# Fitting a helical minibinder to a metallophosphoesterase

The target is a metallophosphoesterase from Chloroflexota, possibly a single domain of it: MSPTTGEGSAGGRPPSGVSRRRFLSWVLGAGLALGAAASATAGYALVLEPGWLQVKRVPVVLPGLPPALDGLSIAHLTDLHWGRYTGLREIRAAVDAANALEPDLVVLTGDYVLGSAAYAEPCGAELAALRAPLGVYAVAGNHDYWTDITTVGGALAAAGLPLMRNEARRLEVAGSVLWLAGLDDVYEGHDDLESALAPVPPGEPVLLLVHEPDFAVRAALAPWSILLQLSGHSHGGQVCLPFVGPPILPWLGRIYPAGLQAVAGASLQVYTNRGVGVTSPPVRLNCRPEVALLTLQAAG

The starting design is a 72-residue minibinder with four helices: MRFLLRLADFFFRKAQQNEGDYLFYFPLAVAVYFLAYLLFGPTREEYIEDVLESFDDYDRFSDRELEEFFRR

Predicted complex (target, then binder):
């Protein structure tokens, strides 16, 4: 930055605002203040927010929901990522928070481990404490495959939480039917929507569990009545900047990165949960970890 | 454009899989995402089409079904 620019003025000294020394002092002071703010923000994102669990209550208005299913509550946990950064404290807190909501149904949408499938055993042991009258249902995520799906699936099955793998369950609630379908991991190409929904009669409502939220664009083209997809995967981006949003999103987590969104041109909605744990880098900024309670509502 | 996004996804995946190495791979992913955005700004439609093309049954969708997604 040039400290002086107005030279050669006839008959006088050049115009100036502040002295060179005062200007440099202000520049240095502003730089130090910005550096301190950036450091504090980084510290907060690394140390505080990843452990600051949020319980989100999400009303979901579903055109096509049978009136008898109005008020059905679903606790949604995802992306636990038991590993180097996330463990007993965070996952137990999420389980306790989910049980305190007294949900009708609990769903787990994958990524139970980070870095090693050996973490599946302690993770499954904590998840075994989840309770709901309609049951607890689970699907795999891409990190479960990246480590060892056989080990992860075995540990969860031993905990009473066998993974749904391209299959559907018929739930009967207050005399009405709701199908719960669970897809295998889309990222690694193990999904098979047609096989999962083969037993579902036309017109009967489907709740779809799939780890990757952007699968919703494919789900919306299917000839079944899929009302709601529940997903994780993106972690909401882990960092969400003001006015910009999450600058980095993974493959299959970019269209529906967080929250409840409608699929354009379809009646399908997708809820993308920000997850409980973190991956590398282990930071969260304006993207708190989440346990969601979804309350389904008939449109009237 | 798809190449730059896939390259960024590769570095991002490496950061997630190599926890100790994320200091190397994550900045690379950020740089490539920024470059892709600065140069070409990926459209939502281009990404949706890439996602749909990744499914084995993509060629069964009618042009009308696909056009309805892209009108949004």

The site on the target consists mostly of loops. One stretch offers the nonpolar side chains of Pro247, Ile248, Leu249, Pro250, Trp251, Leu252 and Ile255. Helical residues Val217 and Leu221 add more hydrophobic surface, while Glu188, Asp191, Asp214, Arg218 and Arg254 supply charge.

All structures and effects on binding here are computed estimates, not measurements. Each variant makes replacements in the binder and is compared with the parent sequence, the best design so far.

## The binder's helices and loops

What do Phe26→Val and Tyr47→Asn do to binding?

Prediction: Binding weakens. Helices 2 and 3 each lose an aromatic ring. Neither this variant nor the starting design can be placed reliably on the target, so contacts cannot explain the result.

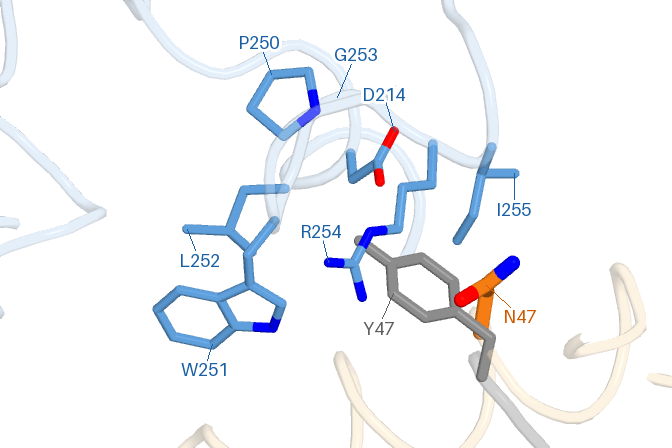
Tyr47→Asn near target Asp214, Trp251 and Ile255, with the old side chain gray, the new one orange and target residues blue. Throughout, dashed lines are the polar contacts of just the one model drawn; the description keeps to bonds found in a majority of the models.

How do Phe12→Val, Gln17→His and Tyr47→Phe rate as a modification?

Prediction: Most likely harmful. Helix 1 loses one ring and gains another, and position 47 loses its hydroxyl. The binder's placement stays uncertain.

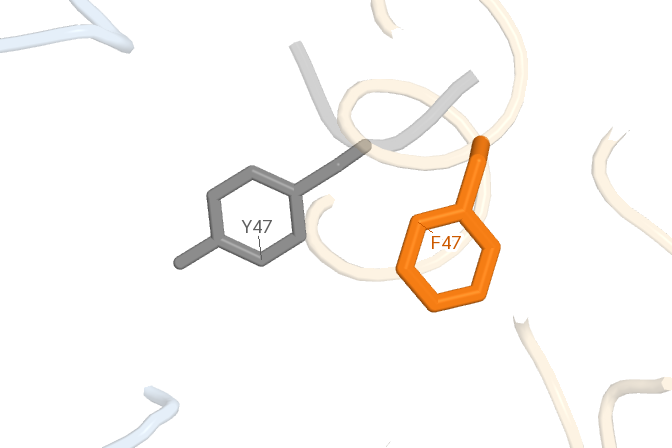
Tyr47→Phe, with the old binder overlaid on the new pose.

If we make Asp9→Tyr and Phe61→Asn, do we lose affinity?

Prediction: No, affinity is roughly kept. Helix 1 trades a charge for a ring, and helix 4 a ring for an amide. No clear interface emerges, and the parent sequence stays.

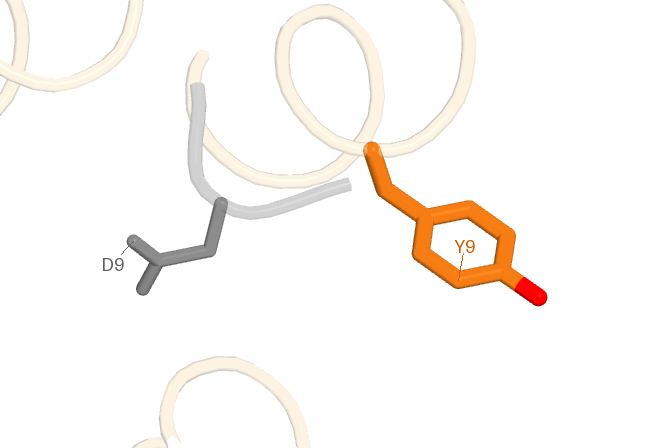
Asp9→Tyr, with the old binder overlaid on the new pose.

How does binding shift, if at all, with Glu19→Ile and Leu52→Thr?

Prediction: It shifts downward. Loop position 19 turns hydrophobic, and helix 3 receives threonine, generally a poorer helix former than leucine. There are no dependable contacts to show which matters.

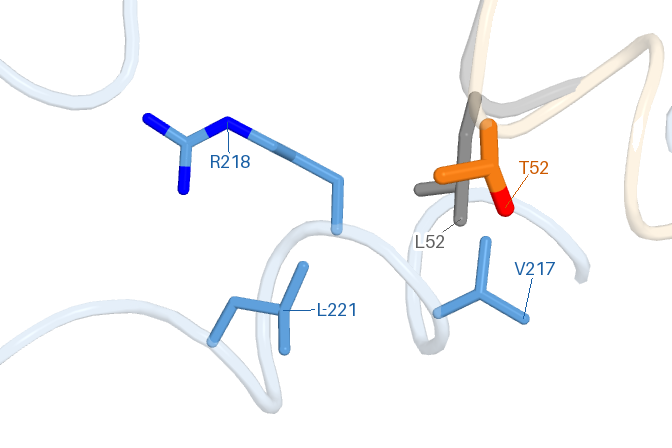
Leu52→Thr beside target Val217, Arg218 and Leu221.

Which binds more strongly, the parent sequence or a variant with Tyr47→Ser, Glu65→Ile and Arg72→Leu?

Prediction: The parent sequence. Helix 3 loses a ring, and two charges toward the C-terminus become hydrophobic. How the chains meet remains unresolved.

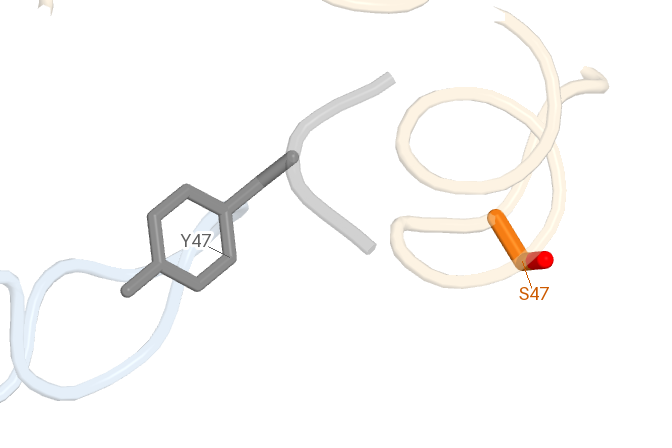
Tyr47→Ser, with the old binder overlaid on the new pose.

Is binding lower or higher after Glu19→Lys and Ile48→Val?

Prediction: Essentially the same. Reversing a loop charge and trimming a carbon from helix 3 leave the placement in doubt. Neither replacement is kept.

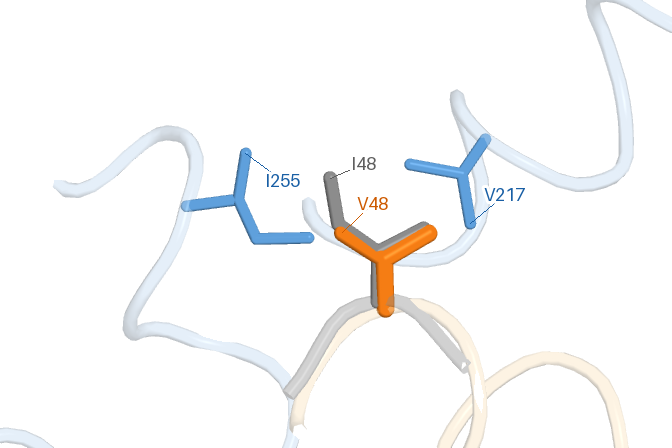
Ile48→Val beside target Val217 and Ile255.

What consequence do Phe12→Ser and Arg60→Met have?

Prediction: Binding becomes weaker. Helix 1 loses bulk and helix 4 a positive charge, with no trustworthy interface to explain the drop.

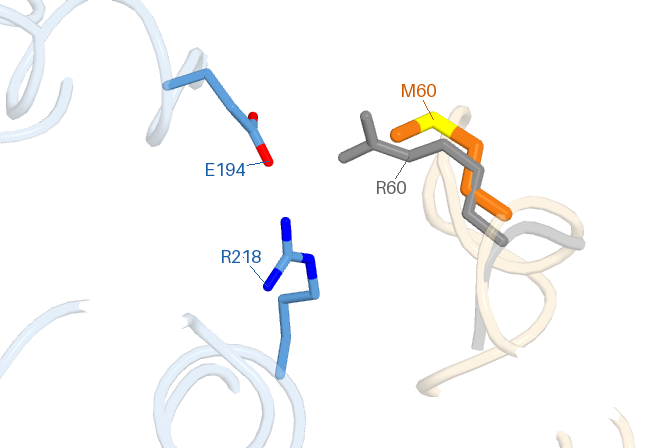
Arg60→Met near target Glu194 and Arg218.

How should we rate Ser54→Ala with Leu66→Phe?

Prediction: Probably harmful. Helix 3 loses a hydroxyl and helix 4 gains a bulky ring. The modelled complex is too uncertain to supply a reason.

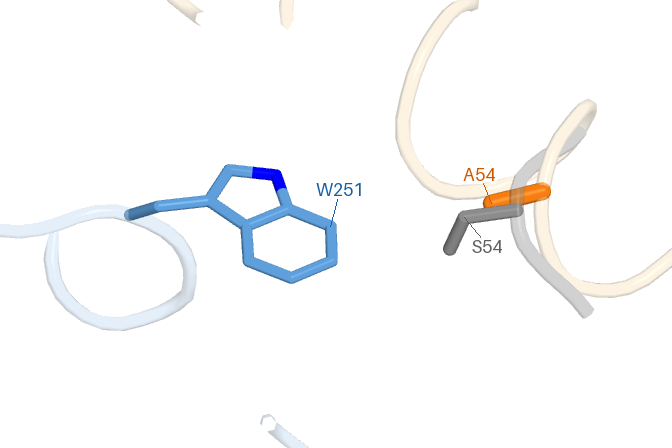
Ser54→Ala beside target Trp251.

Do Arg44→Glu and Arg72→Ile cost affinity?

Prediction: Yes, affinity falls. Replacing arginines in helix 3 and at the C-terminus makes the binder more negative, and it still finds no definite position.

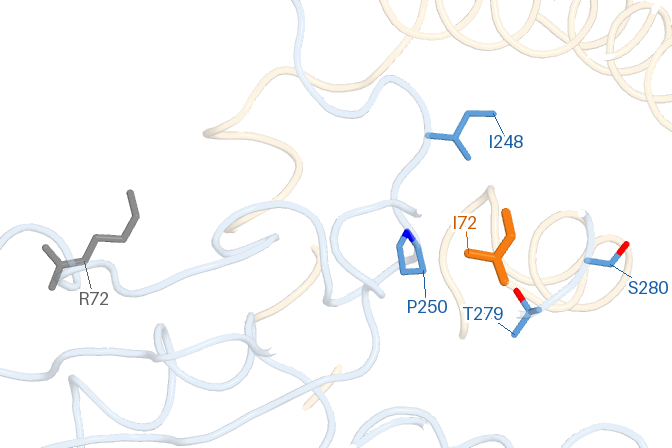
Arg72→Ile near target Ile248, Pro250, Thr279 and Ser280, with the old binder overlaid on the new pose.

## The first two helices and their neighbours

Does binding shift with Phe26→Thr, Tyr33→Phe and Phe61→Leu?

Prediction: Not appreciably. Helices 2 and 4 shed two rings and a hydroxyl between them, without yielding a credible interface. The variant is set aside.

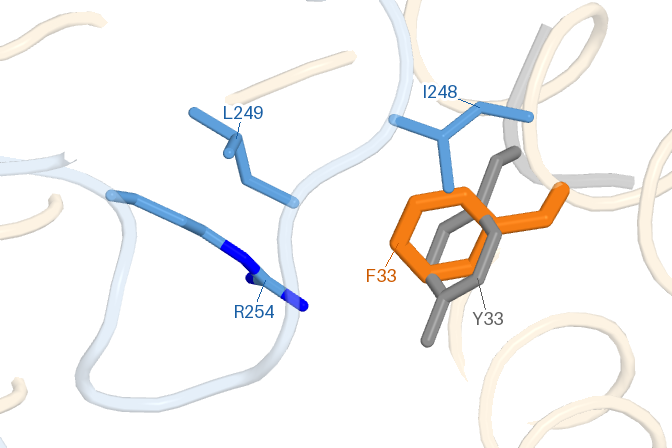
Tyr33→Phe near target Ile248, Leu249 and Arg254, with the old binder overlaid on the new pose.

How does a variant with Glu19→Asp, Tyr22→Gln and Phe26→Trp rank against the parent sequence?

Prediction: They look equivalent. The loop's acidic side chain shortens, while helix 2 loses one ring and enlarges another. Placement remains unclear, and nothing is carried forward.

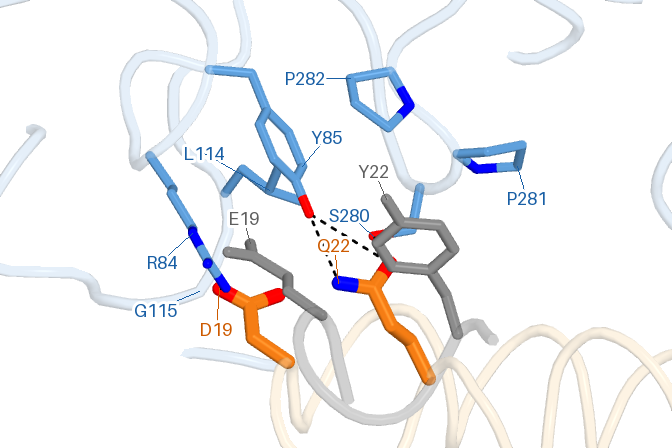
Tyr22→Gln and Glu19→Asp near target Arg84, Tyr85, Leu114 and Pro281.

Is binding lower or higher with Glu19→Tyr and Leu52→Trp?

Prediction: Lower. Large aromatics in the loop and helix 3 do not settle the binder onto the target. The starting design is still the parent sequence.

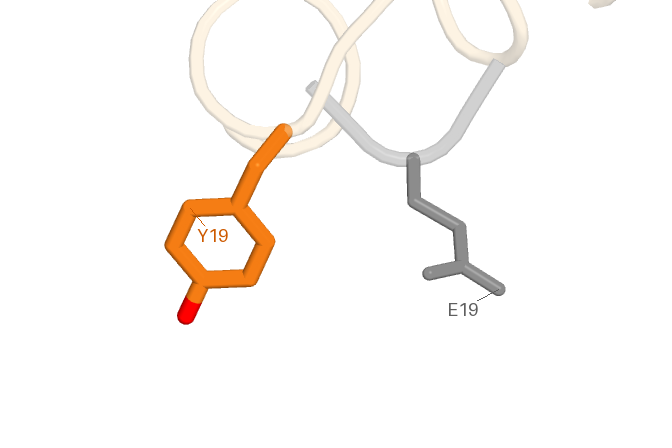
Glu19→Tyr, with the old binder overlaid on the new pose.

What does Phe12→His do to binding?

Prediction: Binding becomes stronger. The binder now takes a defined position, with His12 in helix 1 resting against target Ile248 and Pro250. Histidine keeps a flat ring but adds polar nitrogens, which may suit a partly exposed spot better than phenylalanine does. The earlier valine and serine variants fit a preference for a ring, though both carry other replacements. His12 is kept.

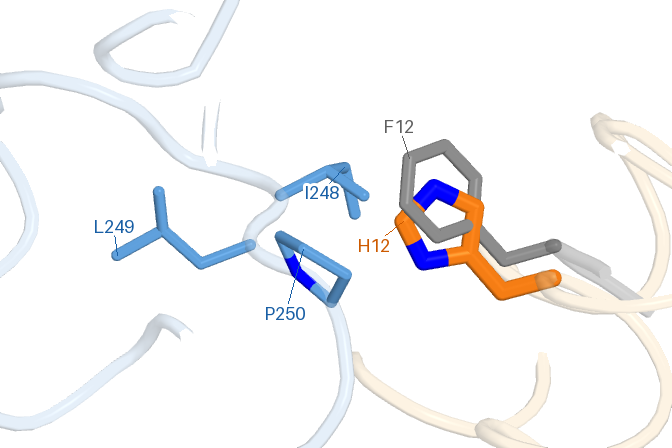
Phe12→His beside target Ile248, Leu249 and Pro250.

## Helix 2 and the C-terminal end

How do Phe26→Trp and Glu65→Leu rate together?

Prediction: Most likely beneficial. In helix 2, Phe26 already lies against target Ile248 and Pro281, and the larger tryptophan also reaches Pro247. In helix 4, Glu65 only grazes target Leu221, whereas leucine makes a fuller nonpolar contact. Elsewhere, binder Gln16 meets target Thr279, and binder Glu19 leaves target Leu114.

Both replacements plausibly bury more hydrophobic surface, but neither can take sole credit, and the earlier variant containing Trp26 shows no predicted gain. Both join the parent sequence.

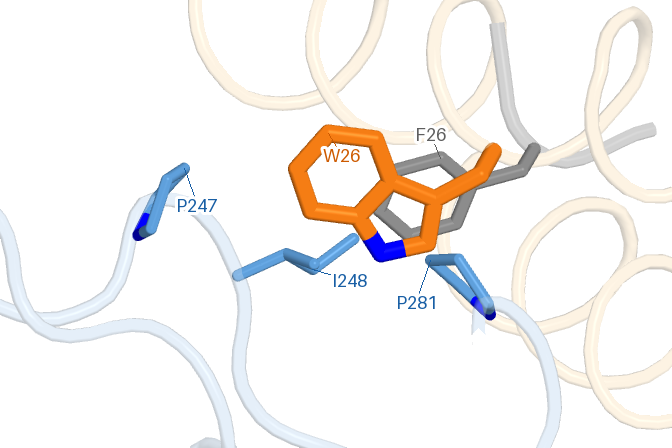
Phe26→Trp beside target Pro247, Ile248 and Pro281.

If we make Arg72→Leu, do we lose affinity?

Prediction: Yes, affinity falls sharply. The terminal arginine rests against target Ala264, while leucine finds no lasting partner. Binder Gln16, Trp26 and Leu65 also lose their respective contacts with target Thr279, Pro247 and Leu221, although binder Arg13 gains target Tyr187 and binder Arg44 gains target Ile255.

Such scattered changes suggest that the whole binder shifts without the long, charged side chain. Both earlier variants with a hydrophobic residue here are also predicted to bind less well. Arg72 stays.

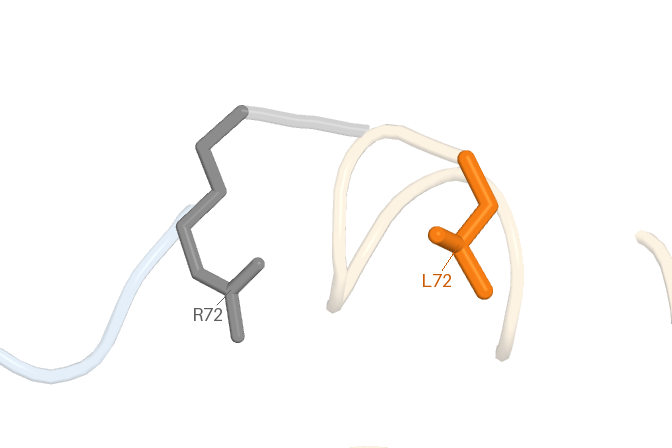
Arg72→Leu, with the old binder overlaid on the new pose.

## Along the target's Pro247–Ile255 loop

How does binding shift, if at all, with His12→Tyr, Phe34→Gln and Asp50→Val?

Prediction: It shifts upward. Tyr12, another ring with a polar group, covers target Ile248, Leu249 and Pro250, as histidine does in the parent sequence. In helix 2, Phe34 has no consistent partner, but glutamine's amide hydrogen-bonds to the backbone of target Pro247. In helix 3, Asp50 merely brushes target Trp251, whereas nonpolar valine sits against it.

Binder Glu19 and Ser54 gain contacts with target Arg84 and Trp251 respectively, and binder Arg44 hydrogen-bonds to the backbone of target Ile255. Meanwhile, binder Tyr47 loses its packing and hydrogen bond with target Asp214, along with its bond to the backbone of target Leu252. The gains presumably outweigh these losses, though individual contributions cannot be separated. All three replacements are kept.

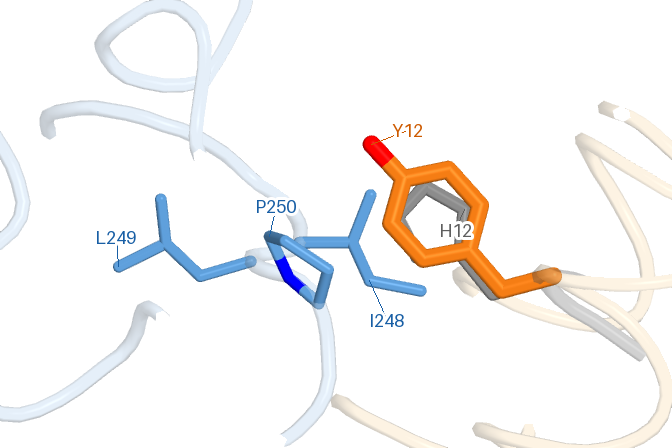
His12→Tyr beside target Ile248, Leu249 and Pro250.

Which binds more strongly, the parent sequence or a variant with Tyr47→Leu and Asp59→Asn?

Prediction: The variant appears stronger. Tyr47 in helix 3 lies against target Trp251, Arg254 and Ile255, while leucine only skims Ile255. However, binder Val51 now reaches target Asp214 and Val217, so the smaller residue may let the helix settle differently. Shrinking this position is no guarantee, since the earlier combinations containing asparagine or serine are predicted to be weaker.

Position 59 in helix 4 loses a charge and has no stable target contact in either form. Nearby, binder Asp57 and Arg60 lose salt bridges to target Arg218 and Glu194 respectively, and binder Phe61 leaves target Arg218. The contacts therefore explain the result only partly. Both replacements are kept.

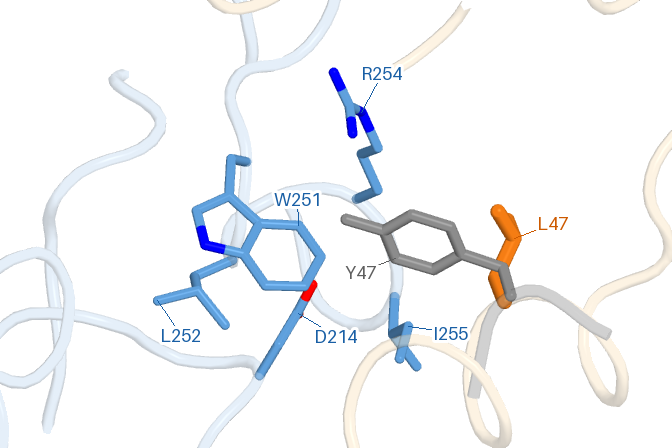
Tyr47→Leu near target Asp214, Trp251, Arg254 and Ile255.

## The whole interface

This last variant is the best overall, with a confidently modelled interface and far better predicted binding than the start: MRFLLRLADFFYRKAQQNEGDYLFYWPLAVAVYQLAYLLFGPTREELIEVVLESFDDYNRFSDRLLEEFFRR

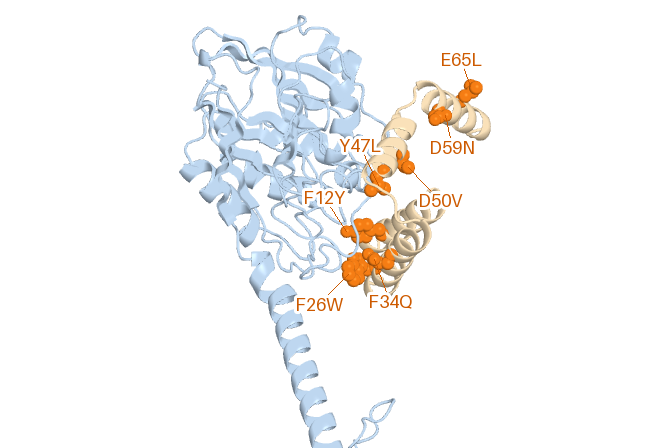
The final complex, with the target pale blue, the binder pale orange and side chains that differ from the start as orange spheres.

The predictions favor a binder that covers the target's Pro247–Ile255 loop with rings and compact nonpolar side chains. Binder position 12 suits a ring with a polar group, and histidine there is the only predicted gain isolated by a single replacement. In the final model, binder Tyr12, Trp26, Val30 and Tyr33 gather around target Ile248, while binder Val50 and Val51 meet target Trp251. Binder Ile48, Leu52 and Phe55 extend this hydrophobic face across target Phe215, Val217 and Leu221.

Polar partners complete the modelled fit. Binder Gln34 and Arg44 donate hydrogen bonds to the loop's backbone. Binder Asp9, Arg13 and Arg60 form salt bridges with target Arg254, Glu188 and Asp191 respectively, though none of these is tested alone.

The clearest thing to avoid is a hydrophobic replacement for binder Arg72, even though that residue is not among the final model's main contacts. More tentatively, the predictions favor leucine at binder positions 47, 52 and 65, and an uncharged, nonpolar residue at position 50 facing the target's Trp251.